Changing a helical minibinder against immunity protein Imm1

The target is the immunity protein Imm1 from Emticicia, or possibly one domain of it. The site is mostly beta strands and adjoining loops, with hydrophobic and charged side chains among them.

Target sequence: MQVKSLIVDIETENSIFYEKIENPTLQDVLQSVDRLNGKDITMLNLLCKEENHLLCVGGGKEDYILFITFDNENFDSLCDESKSSSKEKELIIGGQLGEYPENLCNSKPEVIKAITYFFETGKPNPALSWIKE

Starting binder sequence: RMIRLLPLLARLRAIFAESRDDIPSDEVPKLRGVLEALLEEYVEEGERLIAELDSEEEREDLQEQVDEKADEFRAAIEERFQ

Backbone model:
Amino acid sequence: MQVKSLIVDIETENSIFYEKIENPTLQDVLQSVDRLNGKDITMLNLLCKEENHLLCVGGGKEDYILFITFDNENFDSLCDESKSSSKEKELIIGGQLGEYPENLCNSKPEVIKAITYFFETGKPNPALSWIKE
Amino acid sequence: RMIRLLPLLARLRAIFAESRDDIPSDEVPKLRGVLEALLEEYVEEGERLIAELDSEEEREDLQEQVDEKADEFRAAIEERFQ
Repeated sequence: MQVKSLIVDIETENSIFYEKIENPTLQDVLQSVDRLNGKDITMLNLLCKEENHLLCVGGGKEDYILFITFDNENFDSLCDESKSSSKEKELIIGGQLGEYPENLCNSKPEVIKAITYFFETGKPNPALSWIKE
Repeated sequence: RMIRLLPLLARLRAIFAESRDDIPSDEVPKLRGVLEALLEEYVEEGERLIAELDSEEEREDLQEQVDEKADEFRAAIEERFQ
């Protein structure tokens, strides 16, 4: 099992709150993706046994950002090549309102493909498109 | 752009969430130091992004977002470690 922990951020008035599941199942992970609503639950992280290996999903509802890193220096961001790289969309991620490139705002089905492959292999899904950041 | 801040925020959450409530007292200063250093990096990156914005409204909005998130983490660090 590559994934050691699943962490879901929950925004409250004055506190940072999170829920943690140790040694999550794929079902746990997919249910957490469903919980992302773009409002008060807007970020989840998968942590691996390997230090610095992390997958993050942000946003929810219609638009999701997903990135993977293995060193906290280089990031692979899931990309929808059919969308604009110059237009931006407004999303709430990690409780912060911000502007994100439209081609990094992915649909839920694409996020599920990426996160499932990472859960099973610890790697970016090679059938999907990734941008280095 | 916020995409540059997101990895720092994710890393802050990861380190914070992986820490145990019953951390040995001699390990607390090290963990607290790591979190405070990373929070400082978040604020510094936020300031660099703000300097890149042309719109006063955008600069004010981003400054407010960065300050609010930093205060939230700062308060959480104080609550966790006394």

The binder has 82 residues in three helices and meets the target mainly through helices 1 and 3. All structures and binding effects here are model predictions, and experiments might show something different.

1. F16Y adds a hydroxyl to the binder's Phe16, which rests against the target's Tyr18 from helix 1. Placed in the starting design, it leaves predicted binding about where it was. Tyrosine keeps the same contact while nearby polar interactions reshuffle, so either ring seems to serve. The change is not kept.

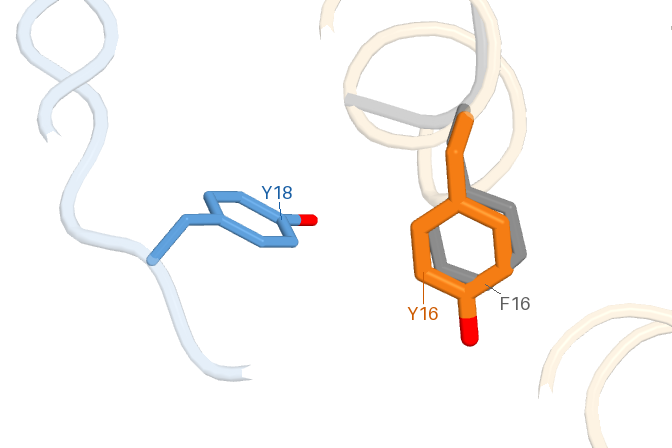
F16Y beside the target's Tyr18, with the old side chain in gray, the new one in orange and target residues in blue. Each close-up shows one of several predicted models, with close polar atoms joined by dashes; the description keeps to bonds found in a majority of the models.

2. A14Q lengthens the binder's Ala14, a helix 1 residue touching the target's Leu47. The prediction reads as a neutral change. Glutamine reaches both Leu47 and Leu54 of the target, but other helix 1 contacts slip, including that of binder Phe16 with target Tyr18. Gains and losses may cancel, and alanine stays.

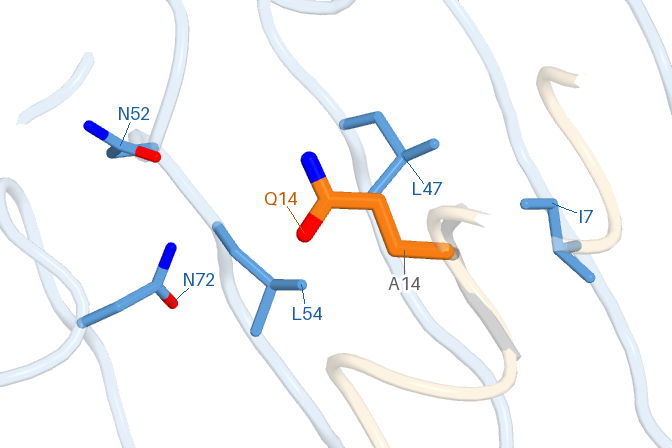
A14Q with the target's Leu47, Leu54 and neighboring residues.

3. R13N shortens the binder's Arg13, which extends from helix 1 across the target's Ile7, Ile16, Tyr18 and Met43 and forms a salt bridge with Asp9. The modelled effect is an impairment. Asparagine hydrogen-bonds to target Asp9 and Tyr18, but gives up the charge pair and the contacts with both isoleucines and the methionine. Arginine probably suits this spot by supplying both a long aliphatic stem and a positive tip, and it is retained.

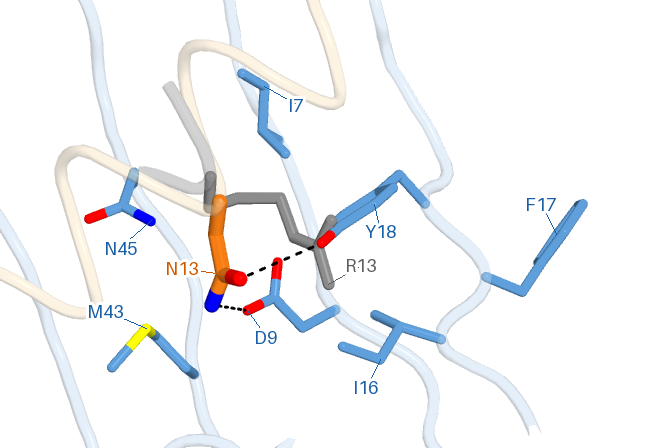
R13N among the target's Ile7, Asp9, Ile16, Tyr18 and Met43.

4. R11Y puts an aromatic ring in place of the binder's Arg11, on helix 1 against the target's Asn72. It shifts predicted binding unfavorably and is dropped. Tyrosine keeps that contact, hydrogen-bonds to target Asn52 and touches Leu54, yet on helix 3 the binder's Gln65 loses a backbone hydrogen bond to target Gln96 and its contact with the Leu97 side chain. Accommodating the large ring may tilt the binder at the expense of the other side of the interface.

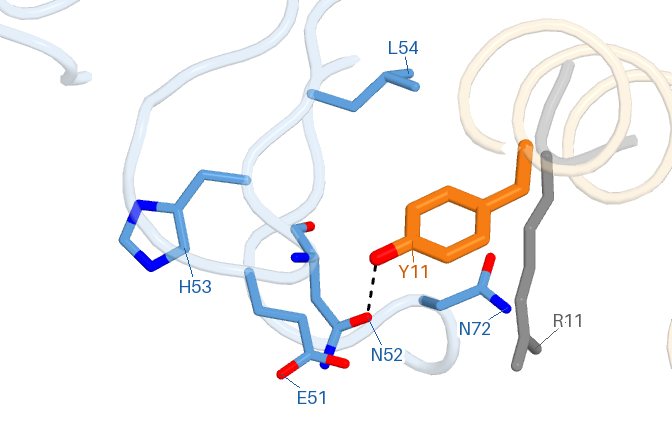
R11Y near the target's Asn52, Leu54 and Asn72.

5. E72A trims the binder's Glu72, which lies on helix 3 against the target's Ile16 and close to its Glu11. The computed result is probably a better binder. Alanine only grazes target residues Asn14 to Ile16, while binder Ala76 now meets Ile16 and binder Gln65 settles against target Gln96. Removing the repulsion between two glutamates likely lets helix 3 sit more comfortably. This variant becomes the best design so far.

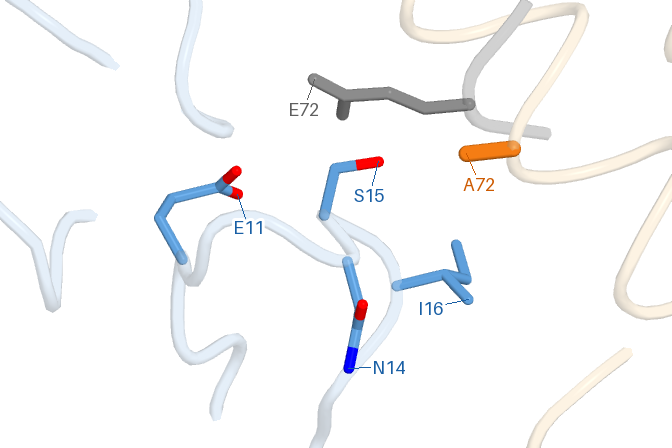
E72A with the target's Glu11, Asn14, Ser15 and Ile16.

6. F16V exchanges the binder's Phe16, the ring against the target's Tyr18, for a small branched side chain. The predicted effect is an impairment. Valine hardly reaches Tyr18, and binder Leu9 loses its contacts with target Met43 and Gly94. Since tyrosine is tolerated here, the position seems to need the reach of a ring; valine's modest helix propensity may also count. Phenylalanine stays.

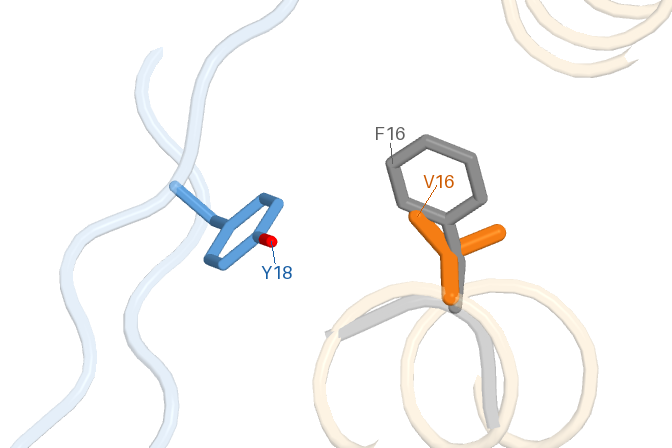
F16V beside the target's Tyr18.

7. A10L enlarges the binder's Ala10, in the middle of helix 1 against the target's Cys56. In the best design so far, it shifts predicted binding sharply for the worse. The model finds no reliable placement for this variant, so there are no new contacts to read. The helix probably lies too close to the target's strands here to admit leucine, and the change is discarded.

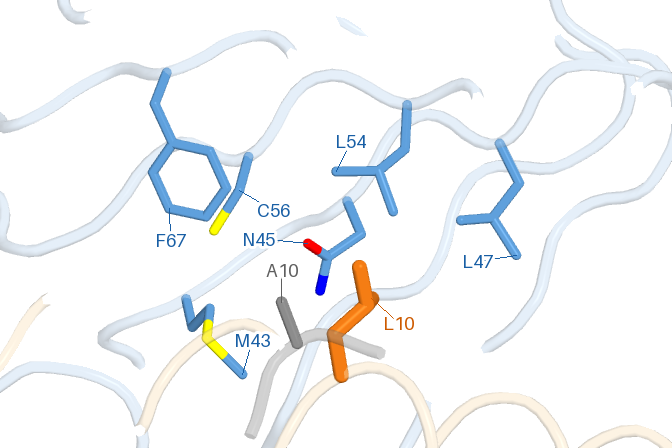
A10L with the target's Cys56 and surrounding residues, including Leu47, Leu54 and Phe67.

8. G replaces L in L6G, removing the helix 1 side chain that the binder sets against the target's Phe67 and Ile93. The prediction is a much worse binder. Glycine barely meets Phe67, and binder Arg13 shifts away from target Ile7 and Tyr18. The likely cost is an unfilled hydrophobic patch, perhaps compounded by glycine loosening the helix. Leu6 is retained.

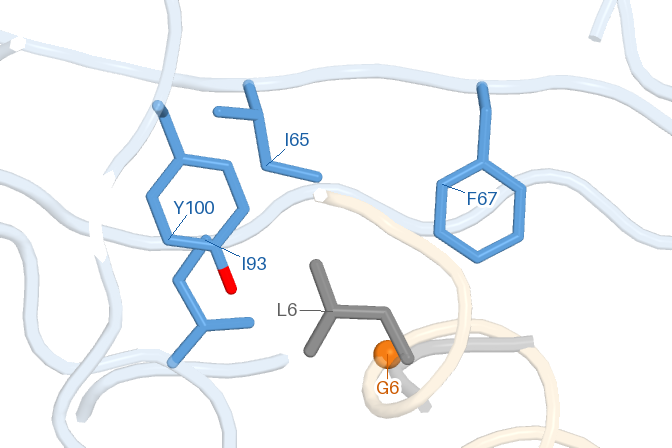
L6G with the target's Ile65, Phe67, Ile93 and Tyr100.

9. R80K swaps one positive residue for another near the end of the binder's helix 3, where Arg80 just brushes the target's Tyr18. In the model it is a probable wash. Lysine makes no lasting contact with the target, but there seems to be little to lose at this edge. The change is not carried forward.

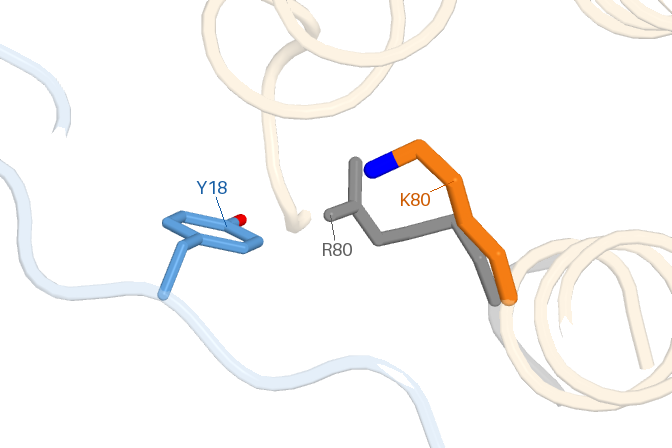
R80K near the target's Tyr18.

10. K69H replaces the binder's Lys69 on helix 3, which forms a salt bridge with the target's Glu11 and a hydrogen bond to the backbone of its Gly94. Predicted binding moves in the unfavorable direction. Histidine makes neither interaction and only skims target Gly94 and Gln96. Binder Arg13 picks up a salt bridge to Glu11 but leaves target Ile7. Histidine, shorter and mostly uncharged, apparently cannot serve both of lysine's partners, so lysine stays.

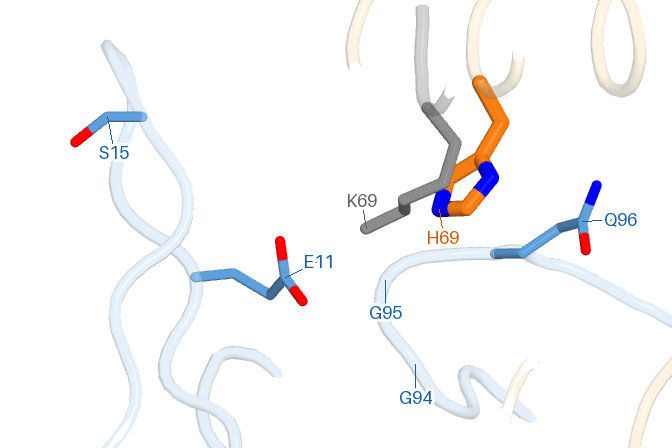
K69H with the target's Glu11, Gly94 and Gln96.

11. P7R changes the binder's Pro7, early in helix 1 against the target's Phe67 and Phe75. The model indicates a better binder. Arginine keeps both aromatic contacts and adds a salt bridge to target Glu133. Its stem probably covers the rings while its tip reaches the acid beyond them, and removing proline may also steady the helix. The best design so far now carries E72A and P7R.

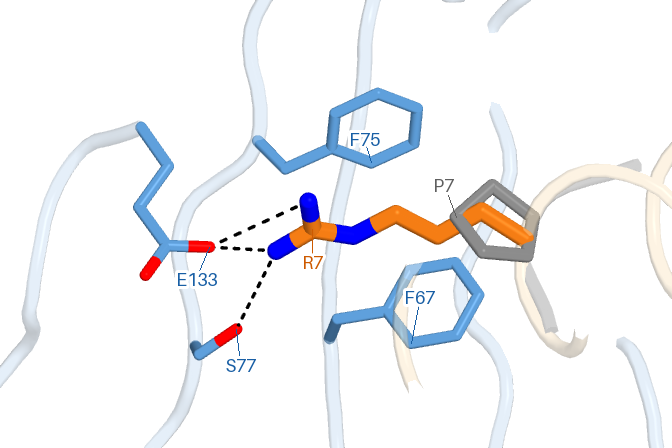
P7R with the target's Phe67, Phe75, Ser77 and Glu133.

12. M2F puts a ring at the start of the binder's helix 1, where Met2 lies on the target's Gly98 and Tyr100. The computed outcome is an impairment. Phenylalanine keeps both contacts and adds target Glu99, while binder Glu58 ends up near that same acid. This repulsion could contribute, though the contacts do not clearly explain the result. Methionine is retained.

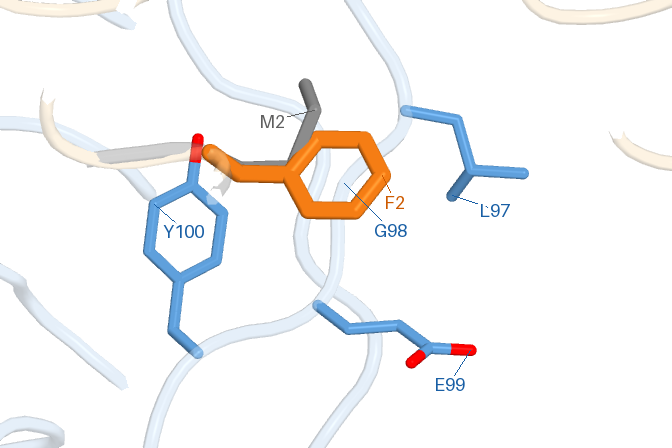
M2F along the target's Leu97, Gly98, Glu99 and Tyr100.

13. R11H places histidine at the binder's Arg11, the helix 1 residue against the target's Asn72. Predicted binding stays essentially where it was. Histidine keeps the contact and adds a hydrogen bond to Asn72, with no changes elsewhere. The positive charge therefore seems dispensable, and this smaller ring may fit without the disturbance seen with tyrosine. The change is not kept.

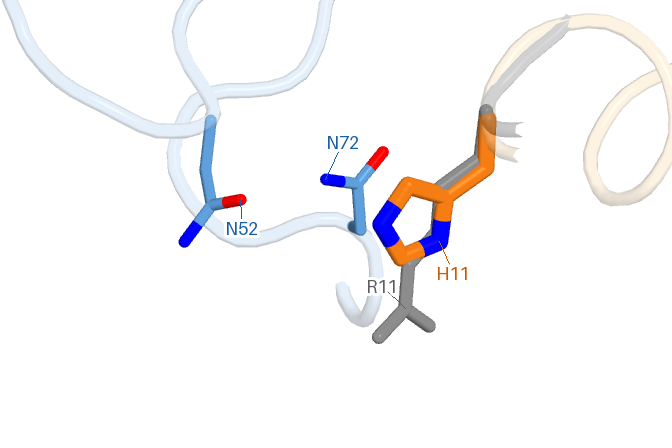
R11H near the target's Asn52 and Asn72.

14. L6R introduces a charge at the binder's Leu6, which sits against the target's Phe67 and Ile93. The prediction is a far worse binder. Arginine still touches both and also reaches target Ile65, but it finds no salt bridge. Burying an unpaired charge among hydrophobic side chains is the likely penalty. Taken with the glycine variant, this suggests the position needs bulk that is also nonpolar, and leucine stays.

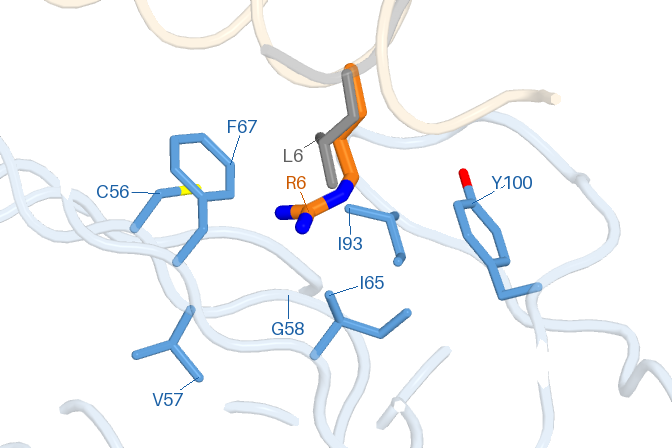
L6R with the target's Cys56, Ile65, Phe67, Ile93 and Tyr100.

15. A72P puts proline inside the binder's helix 3, where Ala72 now rests on the target's Ile16. The modelled effect is an impairment. Proline keeps that contact, but binder Gln65 loses some of its packing with target Gln96. Like alanine, proline avoids the glutamate repulsion, but it cannot donate a backbone hydrogen bond and probably distorts the helix. Alanine is retained.

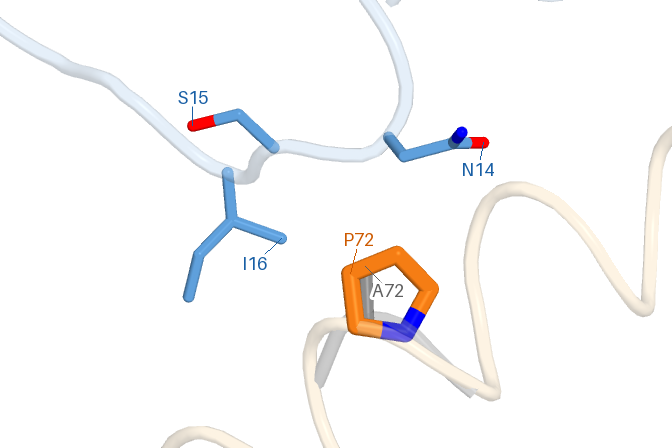
A72P beside the target's Asn14, Ser15 and Ile16.

16. E45M replaces the binder's Glu45, a helix 2 residue with no persistent target contact. Placed in the best design so far, it shifts predicted binding favorably. Methionine also stays clear of the target, so the contacts do not explain the gain; an effect on the binder's own packing or net charge is possible. E45M is carried forward with E72A and P7R.

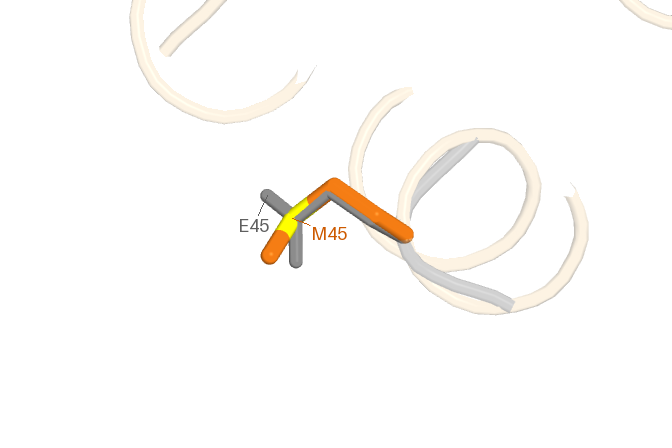
E45M, with no target residue close enough to be drawn.

17. L6M substitutes a flexible side chain for the binder's Leu6, against the target's Phe67 and Ile93. The prediction reads as a neutral change. Methionine keeps both contacts and adds target Ile65. Arginine touches the same residues with a very different result, which supports the idea that nonpolar character matters here as well as filling the space. Leucine stays.

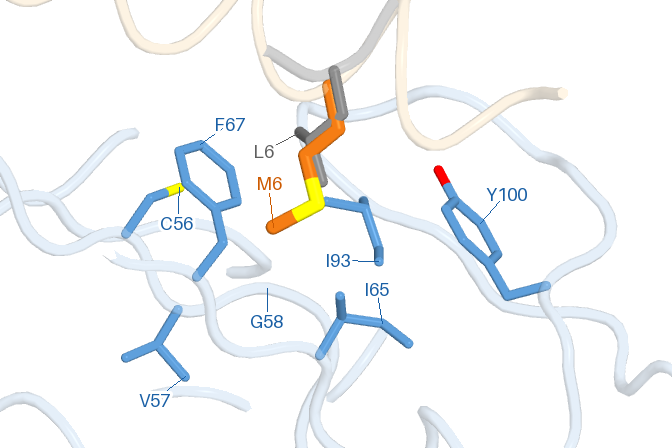
L6M with the target's Cys56, Ile65, Phe67, Ile93 and Tyr100.

The best design overall is variant 16, combining P7R, E45M and E72A. It is predicted to bind far better than the starting design, and its interface is modelled with confidence.

Final binder sequence: RMIRLLRLLARLRAIFAESRDDIPSDEVPKLRGVLEALLEEYVEMGERLIAELDSEEEREDLQEQVDEKADAFRAAIEERFQ

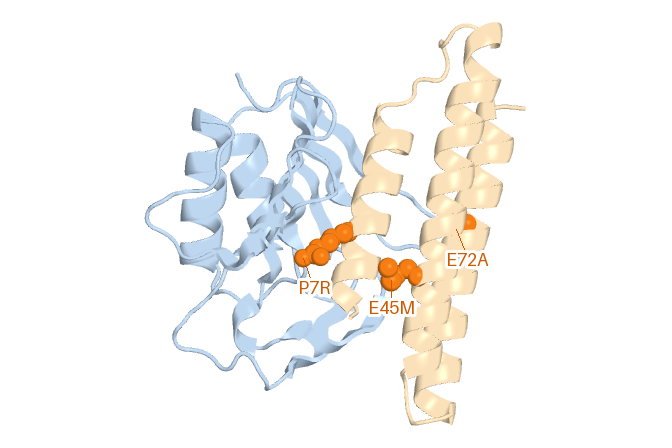
The whole final complex, with the target in pale blue, the binder in pale orange and the side chains that differ from the start as orange spheres.

The predictions favor a binder whose helix 1 lies close along the target's strands. Binder position 6 needs a sizeable nonpolar side chain, leucine or methionine, against target Phe67 and Ile93, and position 10 does best staying small over target Cys56. Arginine suits binder positions 7 and 13, where it crosses hydrophobic surface to reach target Glu133 and Asp9, respectively. Binder position 16 favors an aromatic ring against target Tyr18.

On helix 3, the predictions favor lysine at binder position 69, linking target Glu11 and the Gly94 backbone, and a small, neutral, helix-friendly residue at 72. Methionine is preferred to glutamate at binder position 45 for reasons the interface does not reveal. Binder positions 14 and 80 tolerate the changes tried, and 11 accepts histidine.

The changes to avoid in the binder are glycine or a buried charge at 6, bulk at 10, shorter side chains at 13, 16 and 69, and an acid or proline at 72. Phenylalanine at 2 and tyrosine at 11 also lower predicted binding despite touching more of the target, so added contact alone is a poor guide.